# Minibinder design against ribosomal protein uS9

The target is small ribosomal subunit protein uS9 from Gammaproteobacteria.

Target sequence: MAKKLEQSLGTGRRKSSSARVFLRPGKGSITVNDRSLDNFFGRETDRMVVMQPLVLLDVVNKFDILATIKGGGTTGQAGALRHGITRALIKYEKEQEGSENGYGSWHKALKTAGFVTRDPREVERKKVGRHKARKNIQFSKR

Starting binder: GSEDAEEMLKFMKEQFKGDDEKAKKMYEKAEEAAKKGDSNEFYYFFIKLYFYLKNKKFFKILRLLQ

Here is the predicted structure of the unmutated complex.
């Protein structure tokens, strides 16, 4: 497996968890630390977090994913894996579509969903004081 | 397990009206998948419903999937 670089490599991180994700065209299998996704994550919500980018792009059955995860607890591990899968998908799109400086549709969708940043909770959380009204932003240009 | 899925479905059902046929169909397919234990099908329809409702407007359900 490590014989050659997979089609796309993505890394993800969430707090003390990290994930390395190898993504290649396939039939939709997901292996995490040599275990199936359902075996590795016992909670449905953690498995959902991992599946989000694949469902968003409608590619659940189109890629085989091999991942290794280390560190942290299961919730952080699921977030790290999602982040790594997202980055691998973006890299795959870039290499297949040749998107040089314009973001492809996958990249835009994943970014809008908040999967591209390391910790989407922090993006969402600044909270308490949502009086950061600075935004409105034309979020468009961030 | 399946109890988590049932709680997720109950919460999601509350986020749309019964006359939203598109949401209703996705919900029903996710519910059927959960009963059959078909995890990939459940995630597919549940997450699609989540994105559909999120795009319509308010984001009450946003924290469910964090």
């Amino acid at each position: 497996m490590a014989k050659k670089l997979e089609q796309s490599l993505g890394t993800g991180r969430r707090k003390s968890s990290s994930a390395r994700v190898f993504l290649r065209p396939g039939k939709g299998s997901i292996t995490v630390n040599d275990r199936s996704l359902d075996n590795f994550f016992g909670r449905e919500t953690d498995r959902m977090v991992v599946m989000q980018p694949l469902v968003l792009l409608d590619v659940v059955n189109k890629f085989d994913i091999l991942a290794t995860i280390k560190g942290g607890g299961t919730t952080g591990q699921a977030g790290a894996l999602r982040h790594g899968i997202t980055r691998a998908l973006i890299k795959y799109e870039k290499e297949q579509e040749g998107s040089e400086n314009g973001y492809g549709s996958w990249h835009k969708a994943l970014k809008t969903a908040g999967f591209v940043t390391r910790d989407p909770r922090e993006v969402e959380r600044k909270k308490v004081g949502r009086h950061k009204a600075r935004k409105n932003i034309q979020f468009s240009k961030r | 397990g399946s109890e988590d899925a049932e709680e997720m479905l109950k919460f999601m059902k509350e986020q749309f009206k019964g006359d939203d046929e598109k949401a209703k169909k996705m919900y029903e397919k996710a519910e059927e998948a959960a009963k059959k234990g078909d995890s990939n099908e459940f995630y597919y329809f549940f997450i699609k419903l989540y994105f559909y409702l999120k795009n319509k407007k308010f984001f009450k359900i946003l924290r469910l999937l964090q």

All structures and binding effects described here were computed, not measured.

Round 1. With A5L, Y43E and F51L, the design was far superior to the start by the score and became the parent sequence. The start had no reliable placement on the target. Now L5 in binder helix 1 rested against target E44, and L51 in helix 3 met target L56. Binder E43, also in helix 3, lay against target E44 and M48 and formed a salt bridge with R47, despite the nearby negative charge of E44. Added nonpolar contact and charge pairing may both have helped, but the edits were not tested separately.

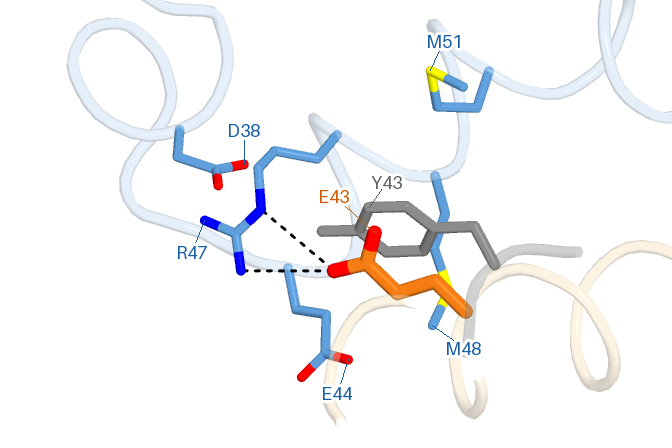
Binder Y43E beside target E44, R47 and M48, with the old side chain gray, the new one orange and target residues blue. These views use one predicted model apiece and draw its polar contacts as dashes; only those that persist from model to model count as bonds in the text.

Round 2. I47Q and L65I made the modelled interface deteriorate sharply, and the parent was kept. Binder I47 in helix 3 had touched target M48, M51, Q52 and V55. L65, in the binder's C-terminal loop, had covered target T45 and M48 and made a backbone hydrogen bond to Q52. The variant could not be placed reliably. A polar amide may suit that largely nonpolar patch poorly, though altered branching at 65 could also have mattered.

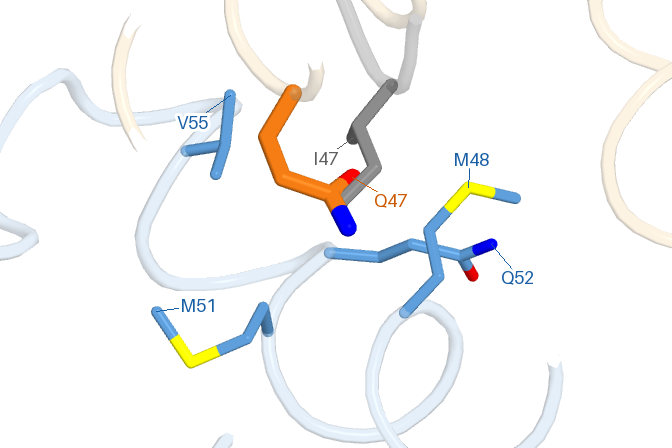
Binder I47Q with target M48, M51, Q52 and V55.

Round 3. The Y50R and L64F variant was expected to be a much weaker binder and was dropped. Binder Y50 in helix 3 had leaned on target Q52, and loop residue L64 on target T45. Trading a ring for a flexible cation, or enlarging the loop residue, may explain why no dependable pose remained.

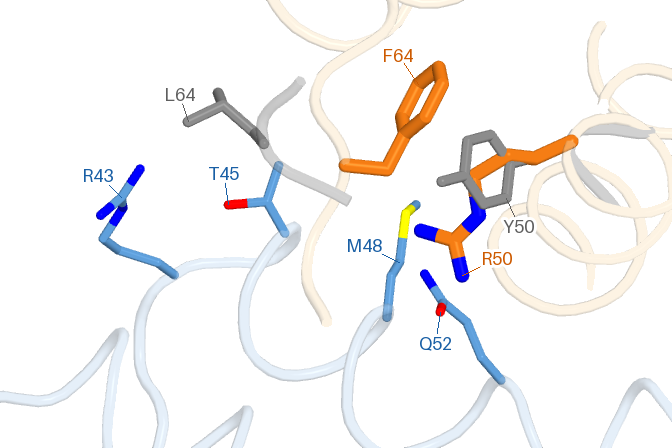
Binder Y50R and L64F, with the designs superimposed, near target T45 and Q52.

Round 4. Combining I47V, K60A and L65H gave a design far inferior by the score, so the parent stood. Its position on the target was uncertain. Binder K60 had made no lasting contact, whereas I47 and L65 had both touched target M48. Valine trimmed one of these side chains and histidine made the other more polar, so the cause could not be assigned.

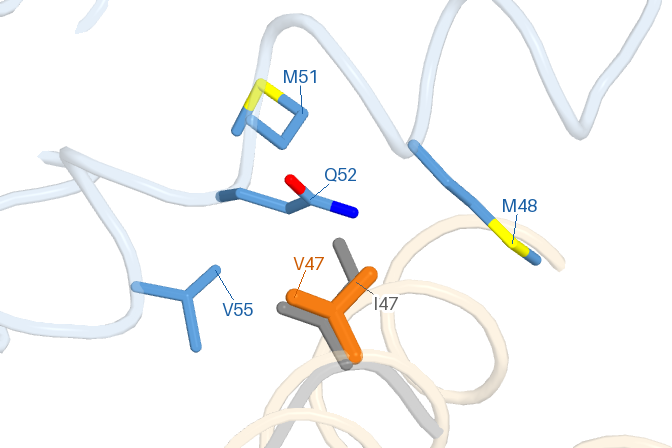
Binder I47V with target M48, M51, Q52 and V55.

Round 5. F42Y and Y44I, both in helix 3, caused a large deterioration of the modelled interface and were not kept. Binder F42 had touched target M48, while Y44 had lain across target V55 and V60 and hydrogen-bonded to D58. Isoleucine has neither tyrosine's reach nor its hydroxyl, which may be why the variant found no settled pose.

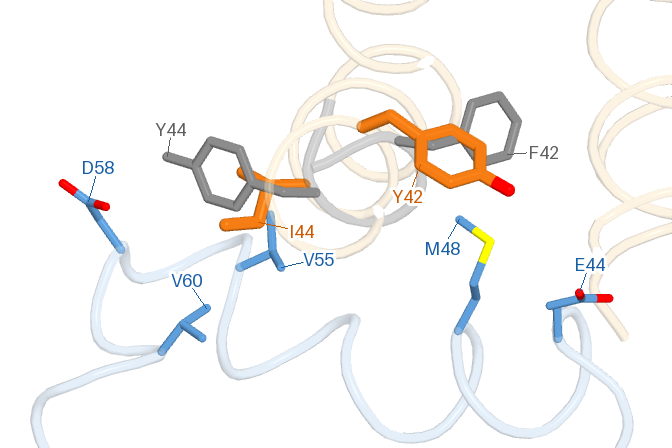
Binder Y44I and F42Y with target M48, V55, D58 and V60.

Round 6. When N40K was paired with F42Y, the modelled interface improved, and this became the parent sequence. Position 40 in helix 3 made no lasting contact before or after, and Y42 gave up the contact with target M48. As the pose shifted, binder L5 reached M48, M8 moved from M48 to target F139, and E43 lost its salt bridge. The benefit was presumably indirect. That F42Y was tolerated here points to Y44I as the likelier problem in round 5.

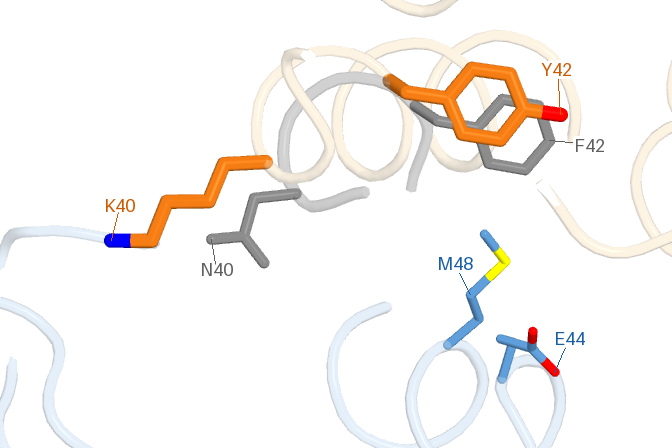
Binder F42Y and N40K with target E44 and M48.

Round 7. S2N with I47L was inferior by the score, leaving the parent in place. Position 2 in helix 1 only grazed target E44 in either form. Binder L47 kept target M48 and V55 but exchanged Q52 for M51. In the shifted pose, binder Y50 also left Q52 and M8 left F139, while the E43 salt bridge returned and L51 reached target V55. Leucine is as nonpolar as isoleucine, so any cost at 47 probably came from shape.

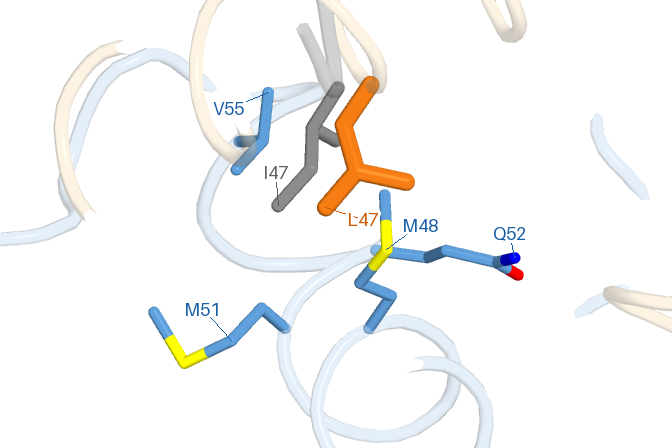
Binder I47L with target M48, M51, Q52 and V55.

Round 8. I47V and L64P produced what was expected to be a stronger binder, which became the parent sequence. Binder V47 retained target M48, Q52 and V55, and P64 settled against T45, where L64 no longer made steady contact. The pose shifted, restoring the salt bridge from binder E43 to target R47 and bringing L51 onto V55, but Y44 lost its hydrogen bond to D58. Valine preserves isoleucine's branching next to the backbone, and proline may have steadied the loop, though neither was tested alone. The round 4 result now looked more attributable to L65H or K60A.

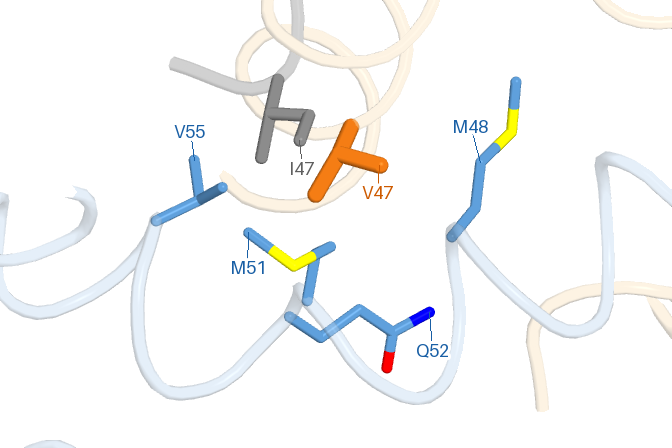
Binder I47V among target M48, M51, Q52 and V55.

Round 9. With Q15E, E43D and K60H the modelled interface deteriorated, and the parent was retained. Binder D43 still touched target E44 and M48, but it lost the salt bridge to R47 and sat close to the negative charge of E44. Aspartate was plausibly too short to reach its partner. Position 15 in helix 1 stayed off the target, and loop position 60 merely brushed N136 instead of S140. A shift in pose restored the Y44 hydrogen bond to target D58, without rescuing the design.

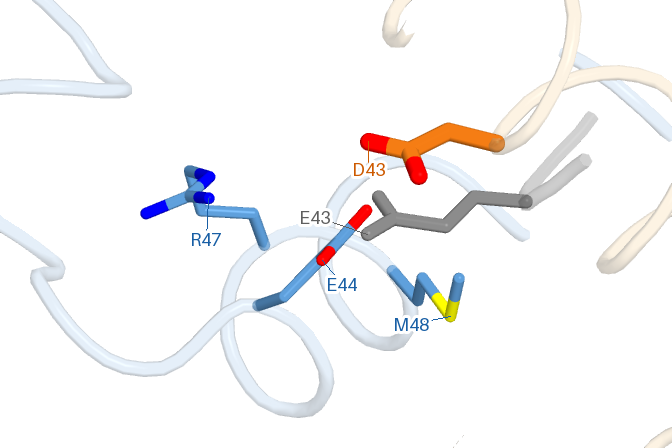
Binder E43D with target E44, R47 and M48.

Round 10. The design carrying D4E, Q15A and K35R was far inferior by the score and was discarded. It adopted a different pose, in which E4 of binder helix 1 formed a new salt bridge with target R82. Neither position 15 nor position 35 in helix 2 held a target contact before or after, so the contacts did not explain the loss.

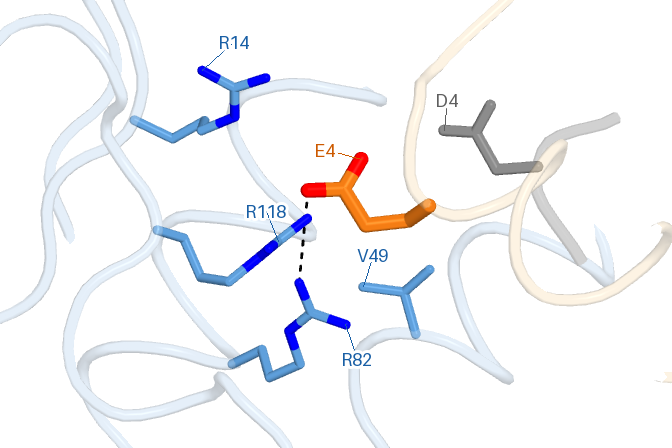
Binder D4E, with the designs superimposed, near target R14, V49, R82 and R118.

Round 11. G1D and D4E left the score about level, and the parent stayed. Neither position had been engaged before. Now binder D1 grazed target E44, while the longer acid at 4 paired with target R43 and lay against I137. The new salt bridge brought no net predicted gain, but D4E seemed unlikely to have caused the round 10 loss alone.

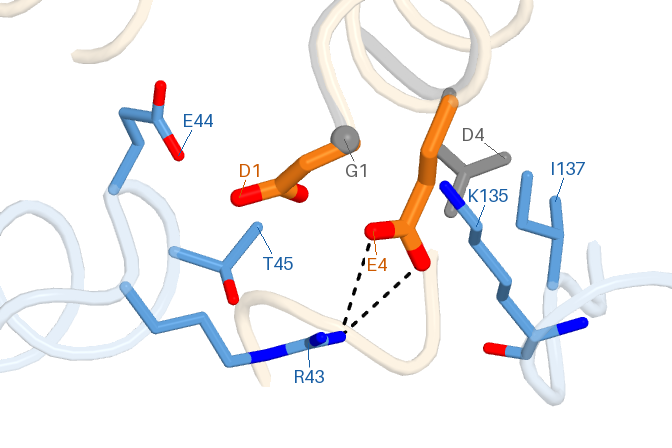
Binder D4E and G1D with target R43, E44 and I137.

Round 12. E6D plus Q15A, both in helix 1, was expected to be a much weaker binder and was set aside. The pose was different, although neither position had a lasting target contact in either design. An effect on the binder's own structure was possible, for instance because aspartate favors helices less than glutamate does.

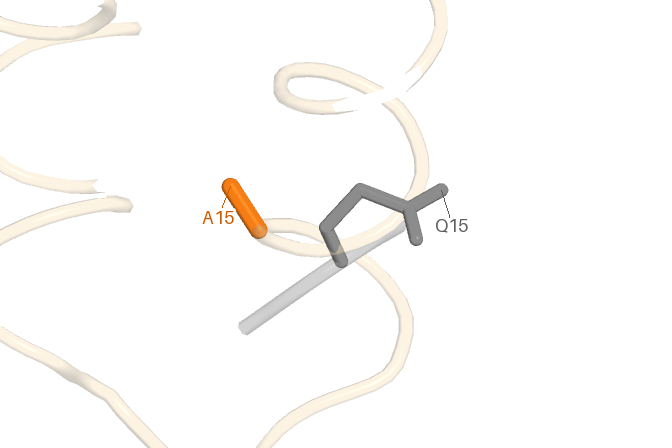
Close-up of binder Q15A, with no target residue near enough to draw.

Round 13. Under Q15A and A34K the modelled interface deteriorated greatly, so the parent was unchanged. The binder again took a different pose, with position 15 and helix 2 position 34 off the target throughout. Contacts offered no explanation, but Q15A was shared with rounds 10 and 12.

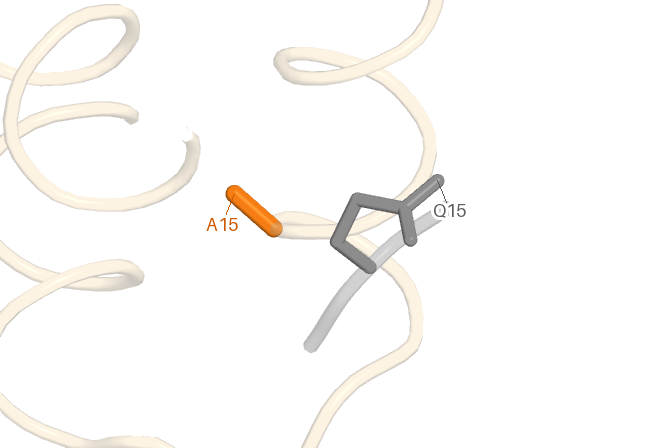
Binder Q15A with the designs superimposed and no target residue near enough to draw.

Round 14. A34K and K36N gave a design roughly equal to the parent by the score, and it was not adopted. Both helix 2 positions remained clear of the target, although binder K40 gained a salt bridge with target D38. The tolerance of A34K here strengthened the case against Q15A.

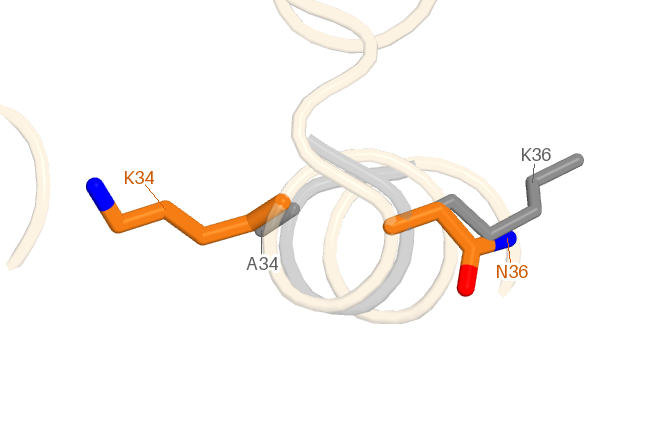
Binder A34K and K36N, with no target residue near enough to draw.

Round 15. F46L, L51E and P64K together were expected to give a far weaker binder, and the parent was kept. Binder F46 had touched target M48, P64 had touched T45, and L51 had nestled among Q52, V55, L56 and F115. The variant had no trustworthy placement. Putting a charge into the mostly nonpolar site around 51 is a likely cause, but losing the ring at 46 or the proline could have contributed.

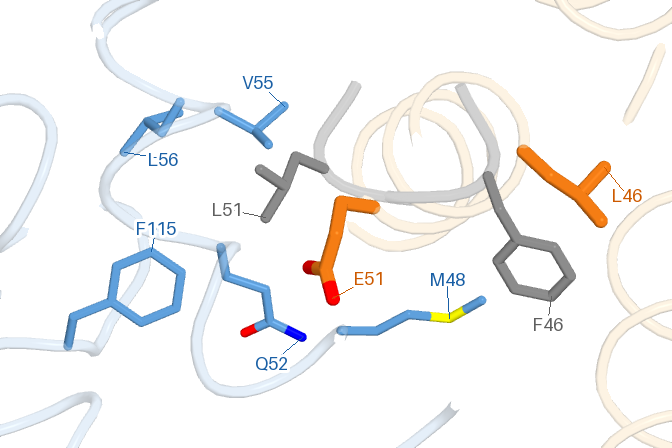
Binder L51E and F46L, with the designs superimposed, near target M48, Q52, V55, L56 and F115.

Round 16. G1D with Q15A was far inferior by the score and was not carried forward. Neither edited residue held a target contact, yet the pose shifted. Binder P64 and L65 both left target T45, E43 sat close to the like charge of E44, and Y42 gained M48. G1D had been tolerated in round 11, whereas every design with Q15A fell sharply. Q15 may therefore support the binder's fold or positioning, although Q15A was never tested alone.

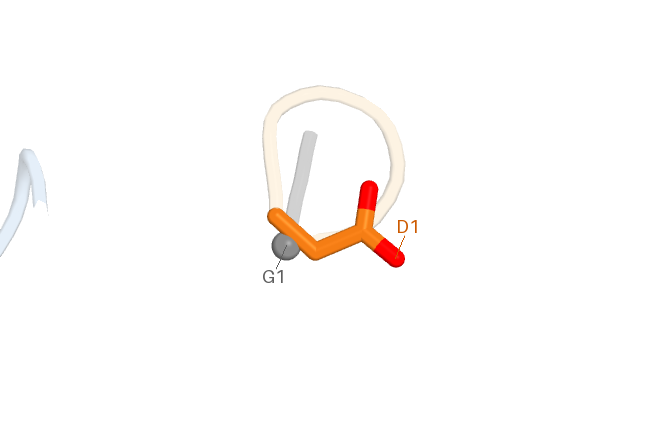
Close-up of binder G1D, with no target residue near enough to draw.

The best design overall came from round 8 and carried A5L, N40K, F42Y, Y43E, I47V, F51L and L64P. It was far superior to the start by the score, and its interface was predicted with confidence.

Final binder: GSEDLEEMLKFMKEQFKGDDEKAKKMYEKAEEAAKKGDSKEYEYFFVKLYLYLKNKKFFKILRPLQ

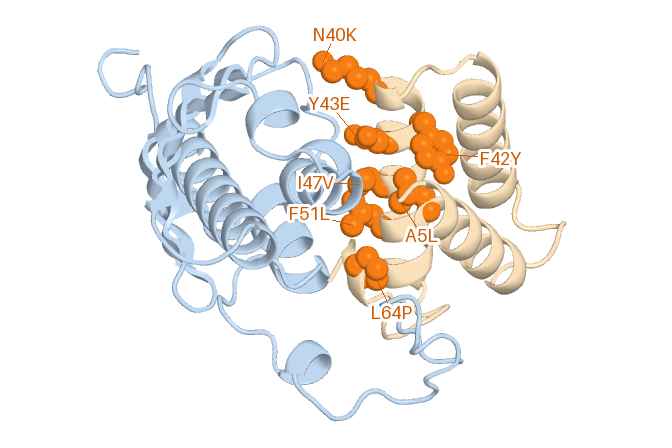
The final complex, with the target pale blue, the binder pale orange and side chains that differ from the start as orange spheres.

The predictions favor a binder that covers target M48, Q52, V55, L56 and F115 with mainly nonpolar side chains from helix 3. That means F46, a β-branched residue such as valine at 47, and leucine at 51, with Y44 reaching target V55 and V60. At binder position 43 they favor glutamate, which is long enough to pair with target R47. In the loop, P64 and L65 cover target T45, L65 also meets M48, and the backbone at 65 and 66 hydrogen-bonds to Q52 and R82. Binder L5 adds contact with target E44 and M48, while E7, M8, F11 and L62 cover I137 and F139.

Since edits always came in groups, the cautions are inferences. The predictions argue against polar or charged replacements at binder positions 47, 51 and 65, leucine at 47, a shorter acid at 43, and loss of the tyrosines at 44 and 50. They also favor keeping Q15 despite its lack of target contact, and they showed no net reward for extra salt bridges at the edge of the interface.